Substitutions in a minibinder against a clostridial methyltransferase

The target was a methyltransferase from Clostridia. Its binding site combined a helical surface, loops near the N-terminus and a strand near the C-terminus.

Target sequence: MRIISGTARGTKLFTLEGQTTRPTLDRVKESMFNIIQSQIINSNFLDVFSGSGAIGLEAASRGAKKVILCDKSKDAINIINKNIEKTHLKEKIELYNLDYETLLKNKIKEKMDIIYIDPPYNSNFAIKTVEYIIEKKIADKNSTIIIETDSEEKILEELKKINIEITDKRRYGRATLIFIKIGKG

Starting binder, 65 residues: MDRDREEEREAQKDALFDVYYAVLKRLVRLDLRAKQAGDRAAYRFYDRALDRLEDLYEEIYDAIQ

The two are predicted to dock like this:
Amino acid sequence: MRIISGTARGTKLFTLEGQTTRPTLDRVKESMFNIIQSQIINSNFLDVFSGSGAIGLEAASRGAKKVILCDKSKDAINIINKNIEKTHLKEKIELYNLDYETLLKNKIKEKMDIIYIDPPYNSNFAIKTVEYIIEKKIADKNSTIIIETDSEEKILEELKKINIEITDKRRYGRATLIFIKIGKG
Amino acid sequence: MDRDREEEREAQKDALFDVYYAVLKRLVRLDLRAKQAGDRAAYRFYDRALDRLEDLYEEIYDAIQ
Repeated sequence: MRIISGTARGTKLFTLEGQTTRPTLDRVKESMFNIIQSQIINSNFLDVFSGSGAIGLEAASRGAKKVILCDKSKDAINIINKNIEKTHLKEKIELYNLDYETLLKNKIKEKMDIIYIDPPYNSNFAIKTVEYIIEKKIADKNSTIIIETDSEEKILEELKKINIEITDKRRYGRATLIFIKIGKG
Repeated sequence: MDRDREEEREAQKDALFDVYYAVLKRLVRLDLRAKQAGDRAAYRFYDRALDRLEDLYEEIYDAIQ
């Protein structure tokens, strides 16, 4: 996996499983950043379930002002630290080895312009994350929230119960990106 | 000798990635434009083309190993 654009373009990233090809992630990353490119410059970017940090580090490379990375797994944190060092993006990165609930309740002190949510399979964490974002006022009407899921129908049904607007939906094989905005209220 | 072979494989993988990503970027851009324009046939075509590109990339990558 490589950083595709920006100040760290061409940097090869370490991965969690040592896997050397990730075509679906490349496609998701390229498509998503093309959609949100106008919002990235000088943004606050939150990557809630960061894994290797590929998404958040790409945002930092493309001109995000501040990127918050979080993962519960110590192995993920070790990989993210190596990737931060390799990309030279440390000045833009806040990294937390925390559960997502603790992060959202206690650590996010500013409004986030872009929030990326890619939780573990078969969890209800995506919806809970959106609920915390609203409750804690982590996002406003100008923010973009992006959910990656393999359970599109379930997530869409649960989102209908929340005061949000679905603004776009993009399918990439088994994975779906759902773009939402906080409602006016 | 084995080191030279490994360096050659790594160079081949880097060159493969560069070509793959150049095509990926163009197809993604075309796919996004087709969806924005409401052209369902073009969107479906580029979506399938991206699937085929991903399969081909993995196949060639595995052959270099």

The target's helical surface ran from Pro23 to Ile35 and included Asp26, Arg27 and Glu30. Its loops supplied Arg2, Ile4 and Lys12, and its strand Lys169 to Tyr172. The binder lay against this site with two helices. All structures and outcomes here were computed rather than measured, with each effect judged from a predicted interface. Each round modified the best design so far, called the baseline.

1. Asp14Ser and Val28Arg, both in the binder's first helix, appeared to leave predicted affinity far lower. Asp14 had formed salt bridges with target Arg2 and Lys12, while Val28 had rested against target Glu30 and Ser31. The variant could not be placed reliably. Losing an acid beside basic residues and crowding a long side chain into a valine's space were both plausible causes, and the starting design remained the baseline.

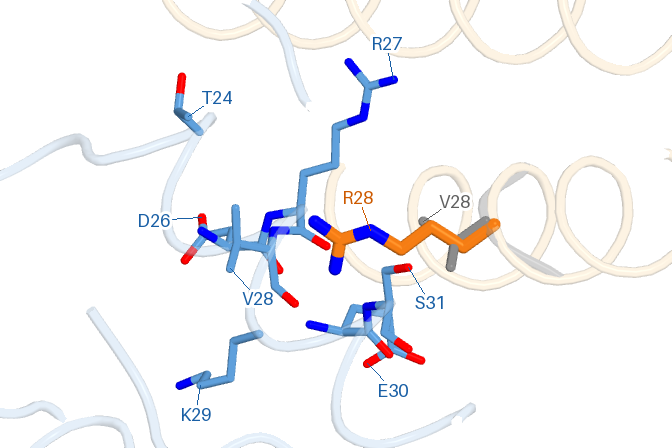
Val28Arg laid onto the earlier pose near target Arg27, Glu30 and Ser31, with the old side chain gray, the new one orange and target residues blue. Dashes in these pictures mark polar contacts in a single prediction; the text goes by what most predictions agree on, which may be fewer bonds.

2. Once Tyr21Phe and Lys35Tyr were introduced into the first helix, the binder was predicted to be neither tighter nor weaker. Phe21 kept the tyrosine's contact with target Ile4 but lost that with Glu30. Tyr35 gave up a salt bridge to target Asp168, while still hydrogen bonding to the Lys169 backbone and leaning on Arg170. Neither lost contact seemed essential, and the pair was not kept.

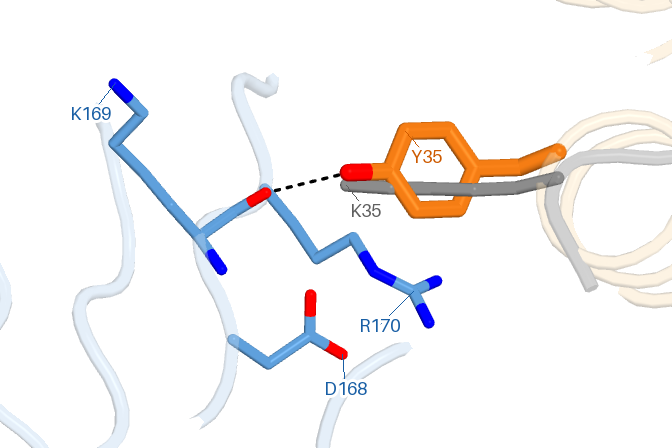
Lys35Tyr beside target Asp168, Lys169 and Arg170.

3. The affinity of the Leu50Glu variant was estimated to be lower than the baseline's. Leu50, in the second helix, had lain against target Arg27, and with glutamate no dependable pose emerged. An acid looks a natural partner for arginine, but arginine also offers a hydrocarbon stem and a flat face, which may have suited a nonpolar neighbour better. Leucine stayed.

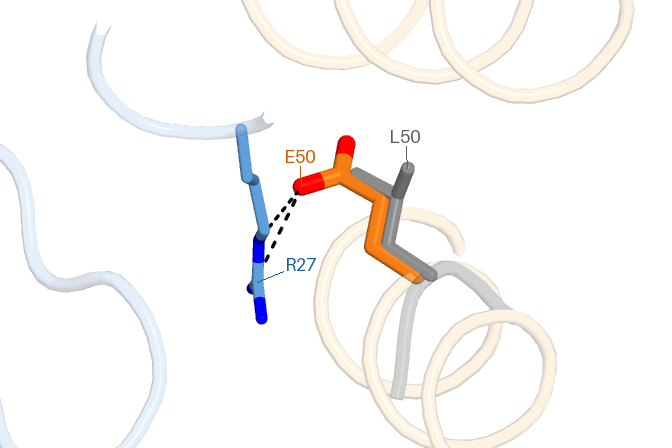
Leu50Glu beside target Arg27.

4. The Glu54Phe variant performed worse than the baseline in the prediction. Glu54, a turn further along the second helix, had touched target Pro23 and formed a salt bridge with Arg27. The variant's placement was uncertain, but a phenyl ring cannot replace that charge pairing, and its bulk may also have fitted poorly. Glutamate was retained.

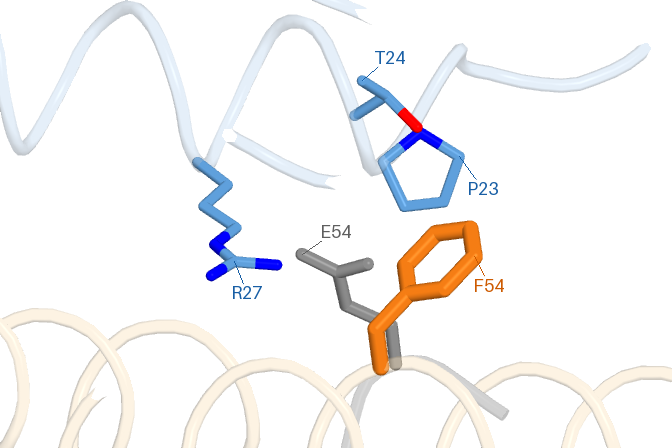
Glu54Phe near target Pro23, Thr24 and Arg27.

5. The Tyr20Met variant showed essentially unchanged predicted binding. Tyr20, in the first helix, had sat against target Pro23 and Asp26 and hydrogen bonded to the latter, whereas methionine found no lasting partner. The binder shifted, so that its Leu24 traded target Asp26 for Glu30 and its Glu54 lost target Pro23 and Arg27. The contacts did not explain why these losses cost so little. The baseline stood.

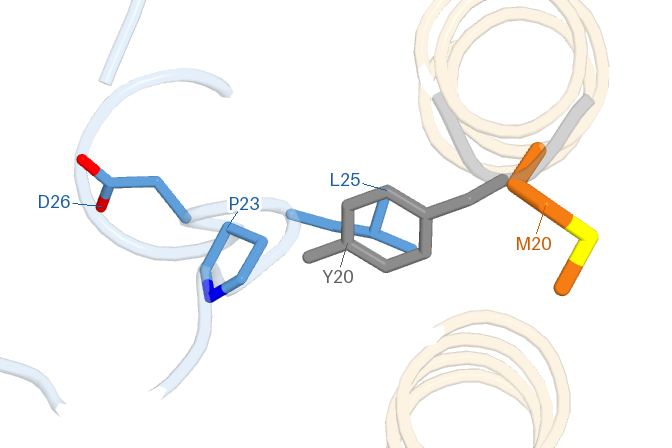
Tyr20Met near target Pro23, Leu25 and Asp26.

6. Against the baseline, Tyr57Glu with Glu58Asp likely tied on predicted binding. In the second helix, Tyr57 had covered target Thr21 and Pro23, and Glu58 had also met Pro23. The new Glu57 sat near the like charge of target Asp26, and the shorter Asp58 only grazed the proline. Along the first helix, some contacts formed and others broke. The tie suggested that this end of the second helix contributed little, and neither substitution was adopted.

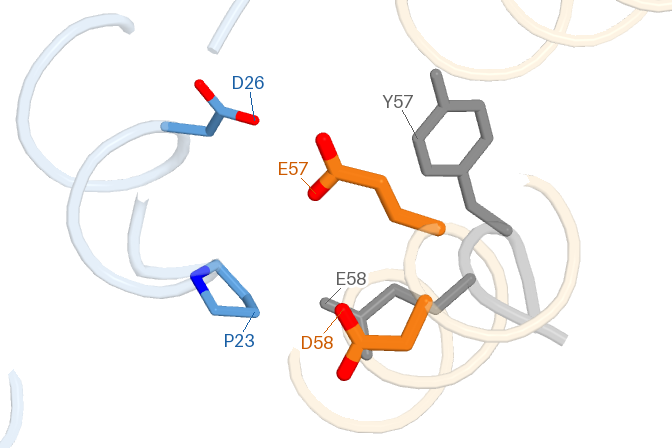
Tyr57Glu and Glu58Asp near target Pro23 and Asp26, with the old binder laid onto the new pose.

7. Phe17Trp in the first helix and Asp47Tyr in the second seemed to leave predicted affinity higher. Phe17 had contacted target Arg2 and Ile4, and tryptophan spanned Arg2 and Asp26. Tyr47 gave up the aspartate's salt bridge to target Arg27, but lay against that arginine, hydrogen bonded to it through its own backbone, and made further hydrogen bonds to the backbone of target Arg171 and Gly173. Binder Glu54 gained a hydrogen bond to target Thr24, while binder Lys25 left target Glu30. Tyrosine's longer reach offered a plausible explanation, though neither substitution was tested alone here. Both entered the baseline.

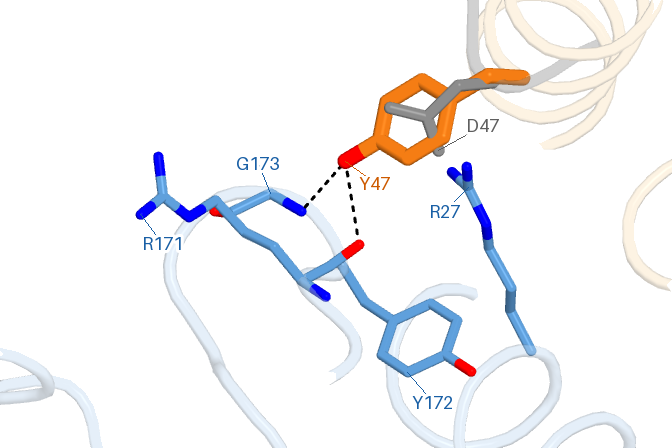
Asp47Tyr among target Arg27, Arg171, Tyr172 and Gly173.

8. With Leu32Arg and Lys35Arg in the first helix, the design became a far weaker binder in the prediction. Leu32 had nestled against target Asn34 and Ile35, and Lys35 had hydrogen bonded to the target's Lys169 backbone, close to the positive Arg170. No convincing pose was found. Replacing a hydrophobic contact with extra positive charge near a basic strand may have been responsible, and the pair was discarded.

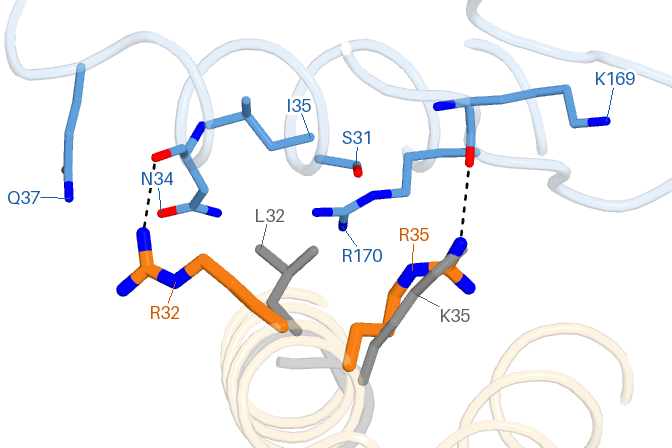
Leu32Arg and Lys35Arg near target Asn34, Ile35, Lys169 and Arg170.

9. The Lys13Glu variant's affinity was estimated to be higher than the baseline's. Lys13, in the first helix, had only brushed target Arg2. Glutamate formed a salt bridge with target Lys12, taking that partner over from binder Asp14. Since the bridge merely changed hands, the gain probably came from a better overall charge match to these basic loops. Glu13 was carried forward.

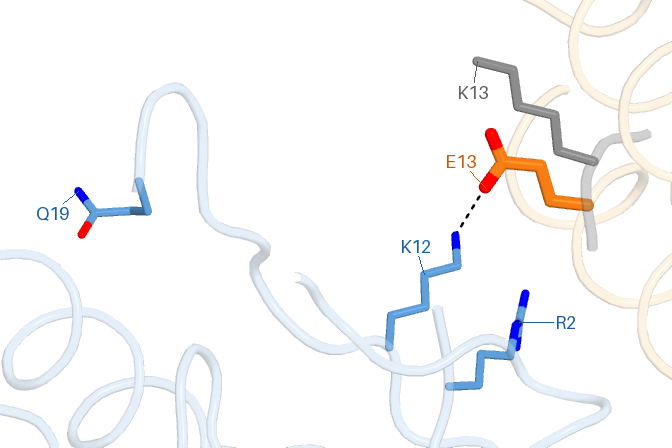
Lys13Glu near target Arg2, Lys12 and Gln19.

10. The Trp17Phe reversion performed on par with the baseline in the prediction. In this baseline, tryptophan touched target Arg2, Ile4 and Asp26, and phenylalanine kept Arg2 and Ile4 while exchanging Asp26 for Gly10. The larger ring thus seemed dispensable, which pointed to Tyr47 as the likelier source of the gain in round 7. Trp17 stayed in the baseline.

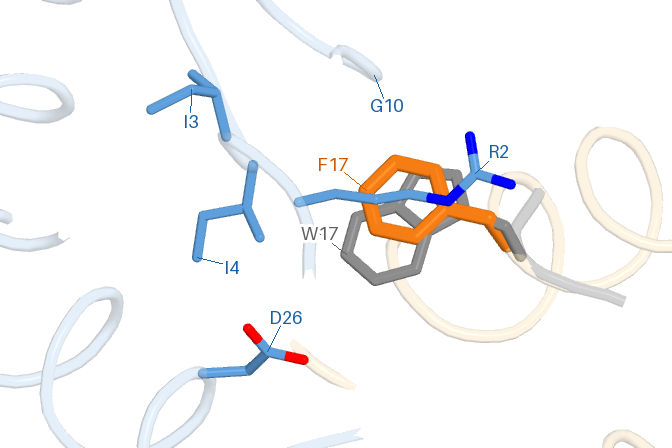
Trp17Phe among target Arg2, Ile4, Gly10 and Asp26.

11. The variant carrying Tyr21Leu and Leu50Ala showed about the same computed binding. Leu21 still met target Ile4, without the tyrosine's hydrogen bond to its backbone, and Ala50 still touched target Arg27. Among other adjustments, binder Lys25 gained contacts with target Ser5 and Glu30, while binder Tyr47 lost its bond to target Gly173. Smaller nonpolar side chains appeared adequate at both positions, but were not adopted.

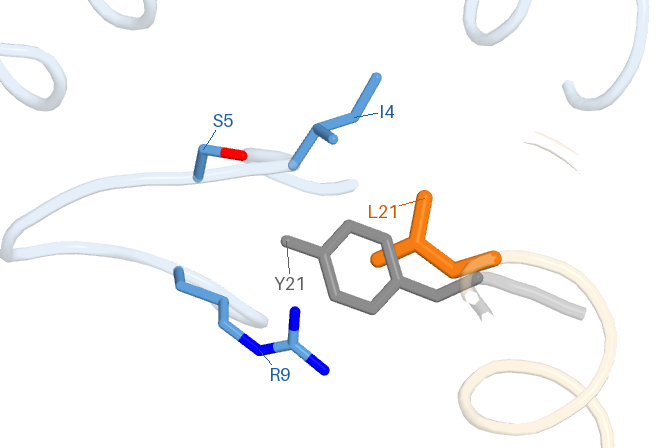
Tyr21Leu near target Ile4, Ser5 and Arg9.

12. Trp17Tyr with Asp51Trp likely lost to the baseline on predicted binding, and by a wide margin. Trp17 had lain across target Arg2, Ile4 and Asp26, and Asp51, in the second helix, had formed a salt bridge with target Arg27. The variant had no trustworthy placement. A bulky indole in place of that acid could well have disrupted the fit around the arginine, although Tyr17 may have shared the blame. Both were dropped.

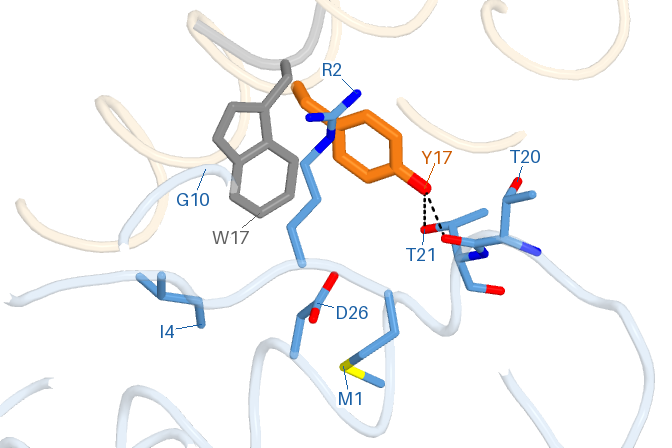
Trp17Tyr near target Arg2, Ile4, Thr21 and Asp26.

13. Glu13Lys and Glu54Asn together appeared to leave predicted affinity far lower. Glu13 had paired with target Lys12, whereas Glu54 made only glancing contact with target Arg27 in this baseline. The new contacts could not be read with confidence. Glu13Lys undid the favorable substitution of round 9, and removing another acid probably worsened the charge match further. The baseline kept both glutamates.

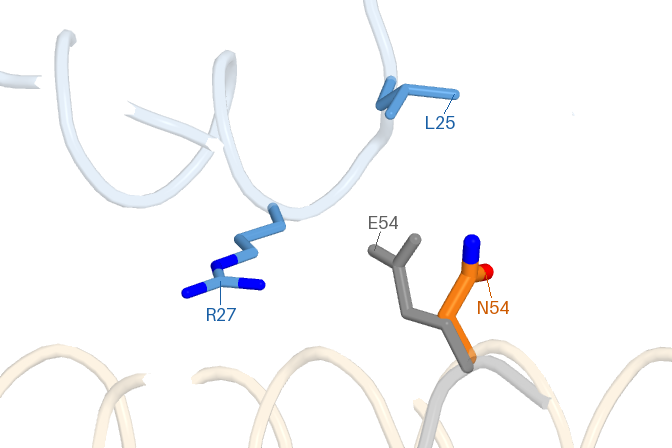
Glu54Asn laid onto the earlier pose near target Leu25 and Arg27.

14. Once Arg29Gln and Leu50Glu were introduced, the binder was predicted to be weaker. Position 29, in the first helix, had no persistent target contact before or after. Glu50 kept the leucine's contact with target Arg27 and added a salt bridge, but amid other rearrangements binder Tyr47 lost its bond to target Gly173, and target Lys12 switched from binder Glu13 to Asp14. Taken with round 3, this suggested that the bridge did not repay the cost of stripping water from an acid at position 50. Neither substitution was kept.

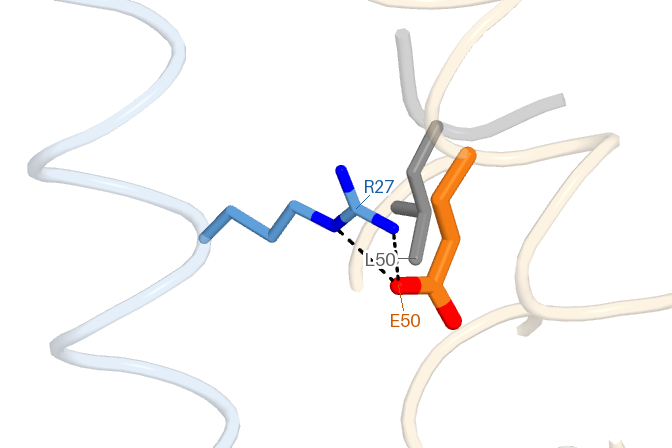
Leu50Glu next to target Arg27.

15. With Glu10Tyr and Trp17Tyr, both in the first helix, affinity was estimated to be far below the baseline's. Glu10 had skimmed target Lys12, and Tyr10 found no regular partner. Tyr17 held on to target Arg2 but lost Ile4 and Asp26. The links from binder Glu13 to target Lys12 and from binder Tyr20 to target Asp26 also disappeared. Either reduced negative charge or a poorly suited Tyr17 could have explained the drop, and the pair was rejected.

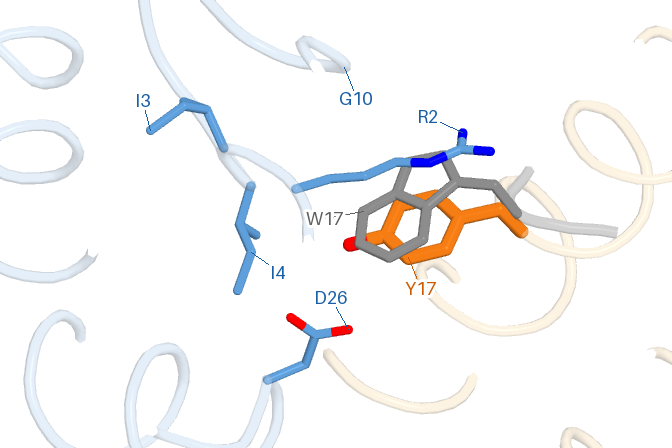
Trp17Tyr among target Arg2, Ile4, Gly10 and Asp26.

16. The variant with Glu13Phe and Tyr47Ser performed far worse than the baseline in the prediction. Phe13 lost the salt bridge to target Lys12 and gained no stable contact. Ser47 scarcely reached target Arg27 and lacked the tyrosine's contacts with Arg171 and Gly173, presumably being too short. Both positions had figured in earlier gains, so the loss could not be assigned to either alone. The baseline was unchanged.

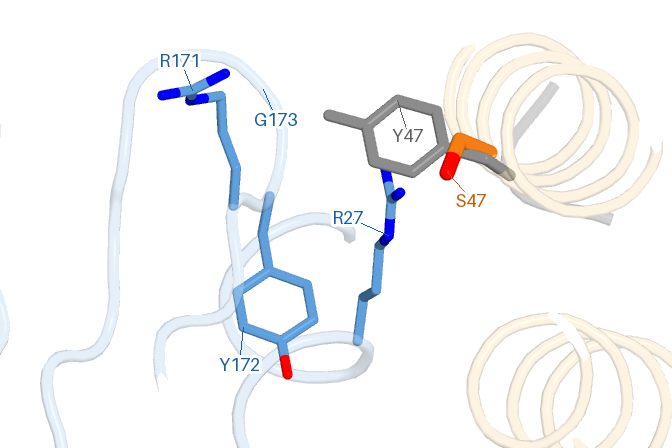
Tyr47Ser near target Arg27, Arg171, Tyr172 and Gly173.

17. The Val28His variant showed greatly reduced predicted binding. Valine had fitted against Glu30 and Ser31 on the target helix, and with histidine the binder found no well-defined position. This single substitution suggested little room for a larger, more polar side chain where the helices met, consistent with the arginine tried in round 1. Valine stayed.

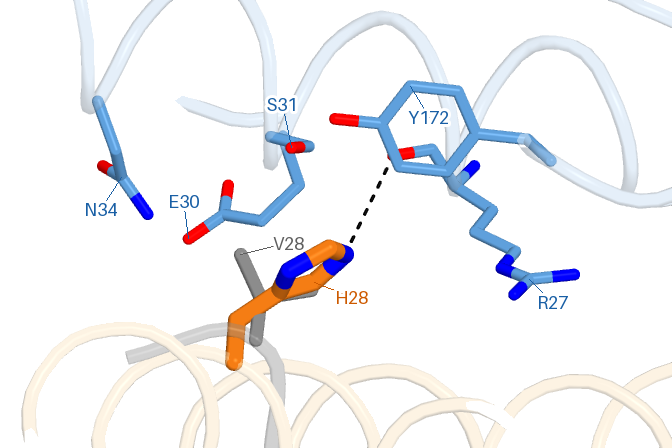
Val28His among target Arg27, Glu30, Ser31, Asn34 and Tyr172.

18. Against the baseline, Arg3Glu with Trp17Asp likely won on predicted binding. Position 3, early in the first helix, made no sustained target contact with either side chain. Asp17 gave up the tryptophan's contacts with target Ile4 and Asp26, but stayed against Arg2 and formed a salt bridge with it. Binder Tyr21 also settled against target Arg2 and bonded to its backbone, while binder Tyr20 moved its hydrogen bond from target Asp26 to the Pro23 backbone. The new charge pair was the most direct explanation, although Glu3 may have helped at longer range. Both were kept.

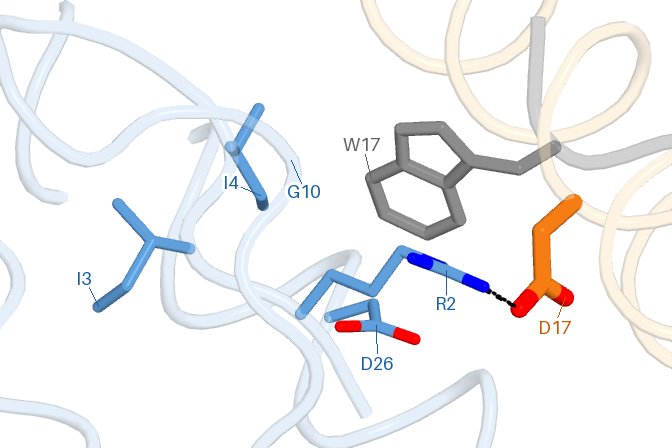
Trp17Asp near target Arg2, Ile4, Gly10 and Asp26.

The best design came from round 18 and was predicted to bind far better than the start. It differed from the starting binder by Arg3Glu, Lys13Glu, Phe17Asp and Asp47Tyr.

Final sequence: MDEDREEEREAQEDALDDVYYAVLKRLVRLDLRAKQAGDRAAYRFYYRALDRLEDLYEEIYDAIQ

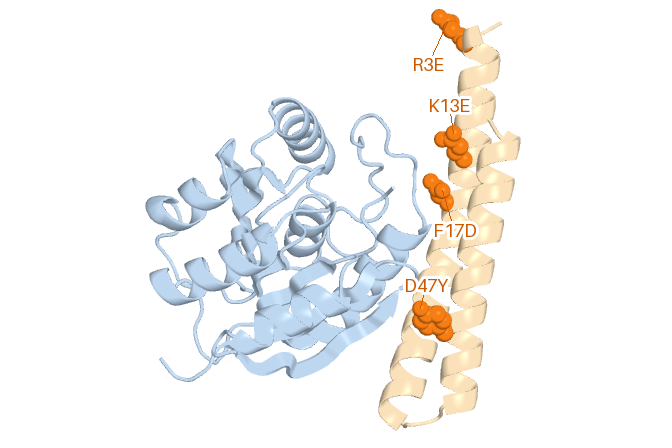
The final complex, with the target pale blue, the binder pale orange and the side chains that differ from the start as orange spheres.

The predictions favored an acidic patch on the binder's first helix, with Glu13, Asp14 and Asp17 facing target Lys12 and Arg2. Further along, they favored keeping a compact valine at 28 against target Glu30 and Ser31, and probably a hydrophobic residue at 32 against target Asn34 and Ile35. On the second helix, they favored surrounding target Arg27 with a nonpolar residue at 50 and acids at 51 and 54, while Tyr47 reached the backbone of target Arg171 and Gly173. The evidence for binder positions 14, 32, 47 and 51, and for Asp17, came only from paired substitutions.

Binder positions 20, 21, 57 and 58 tolerated the replacements tried. The predictions disfavored lysine at 13, histidine at 28, glutamate at 50 and phenylalanine at 54. Less directly, they argued against tyrosine at 17, arginine at 28 or 32, serine at 47 and tryptophan at 51.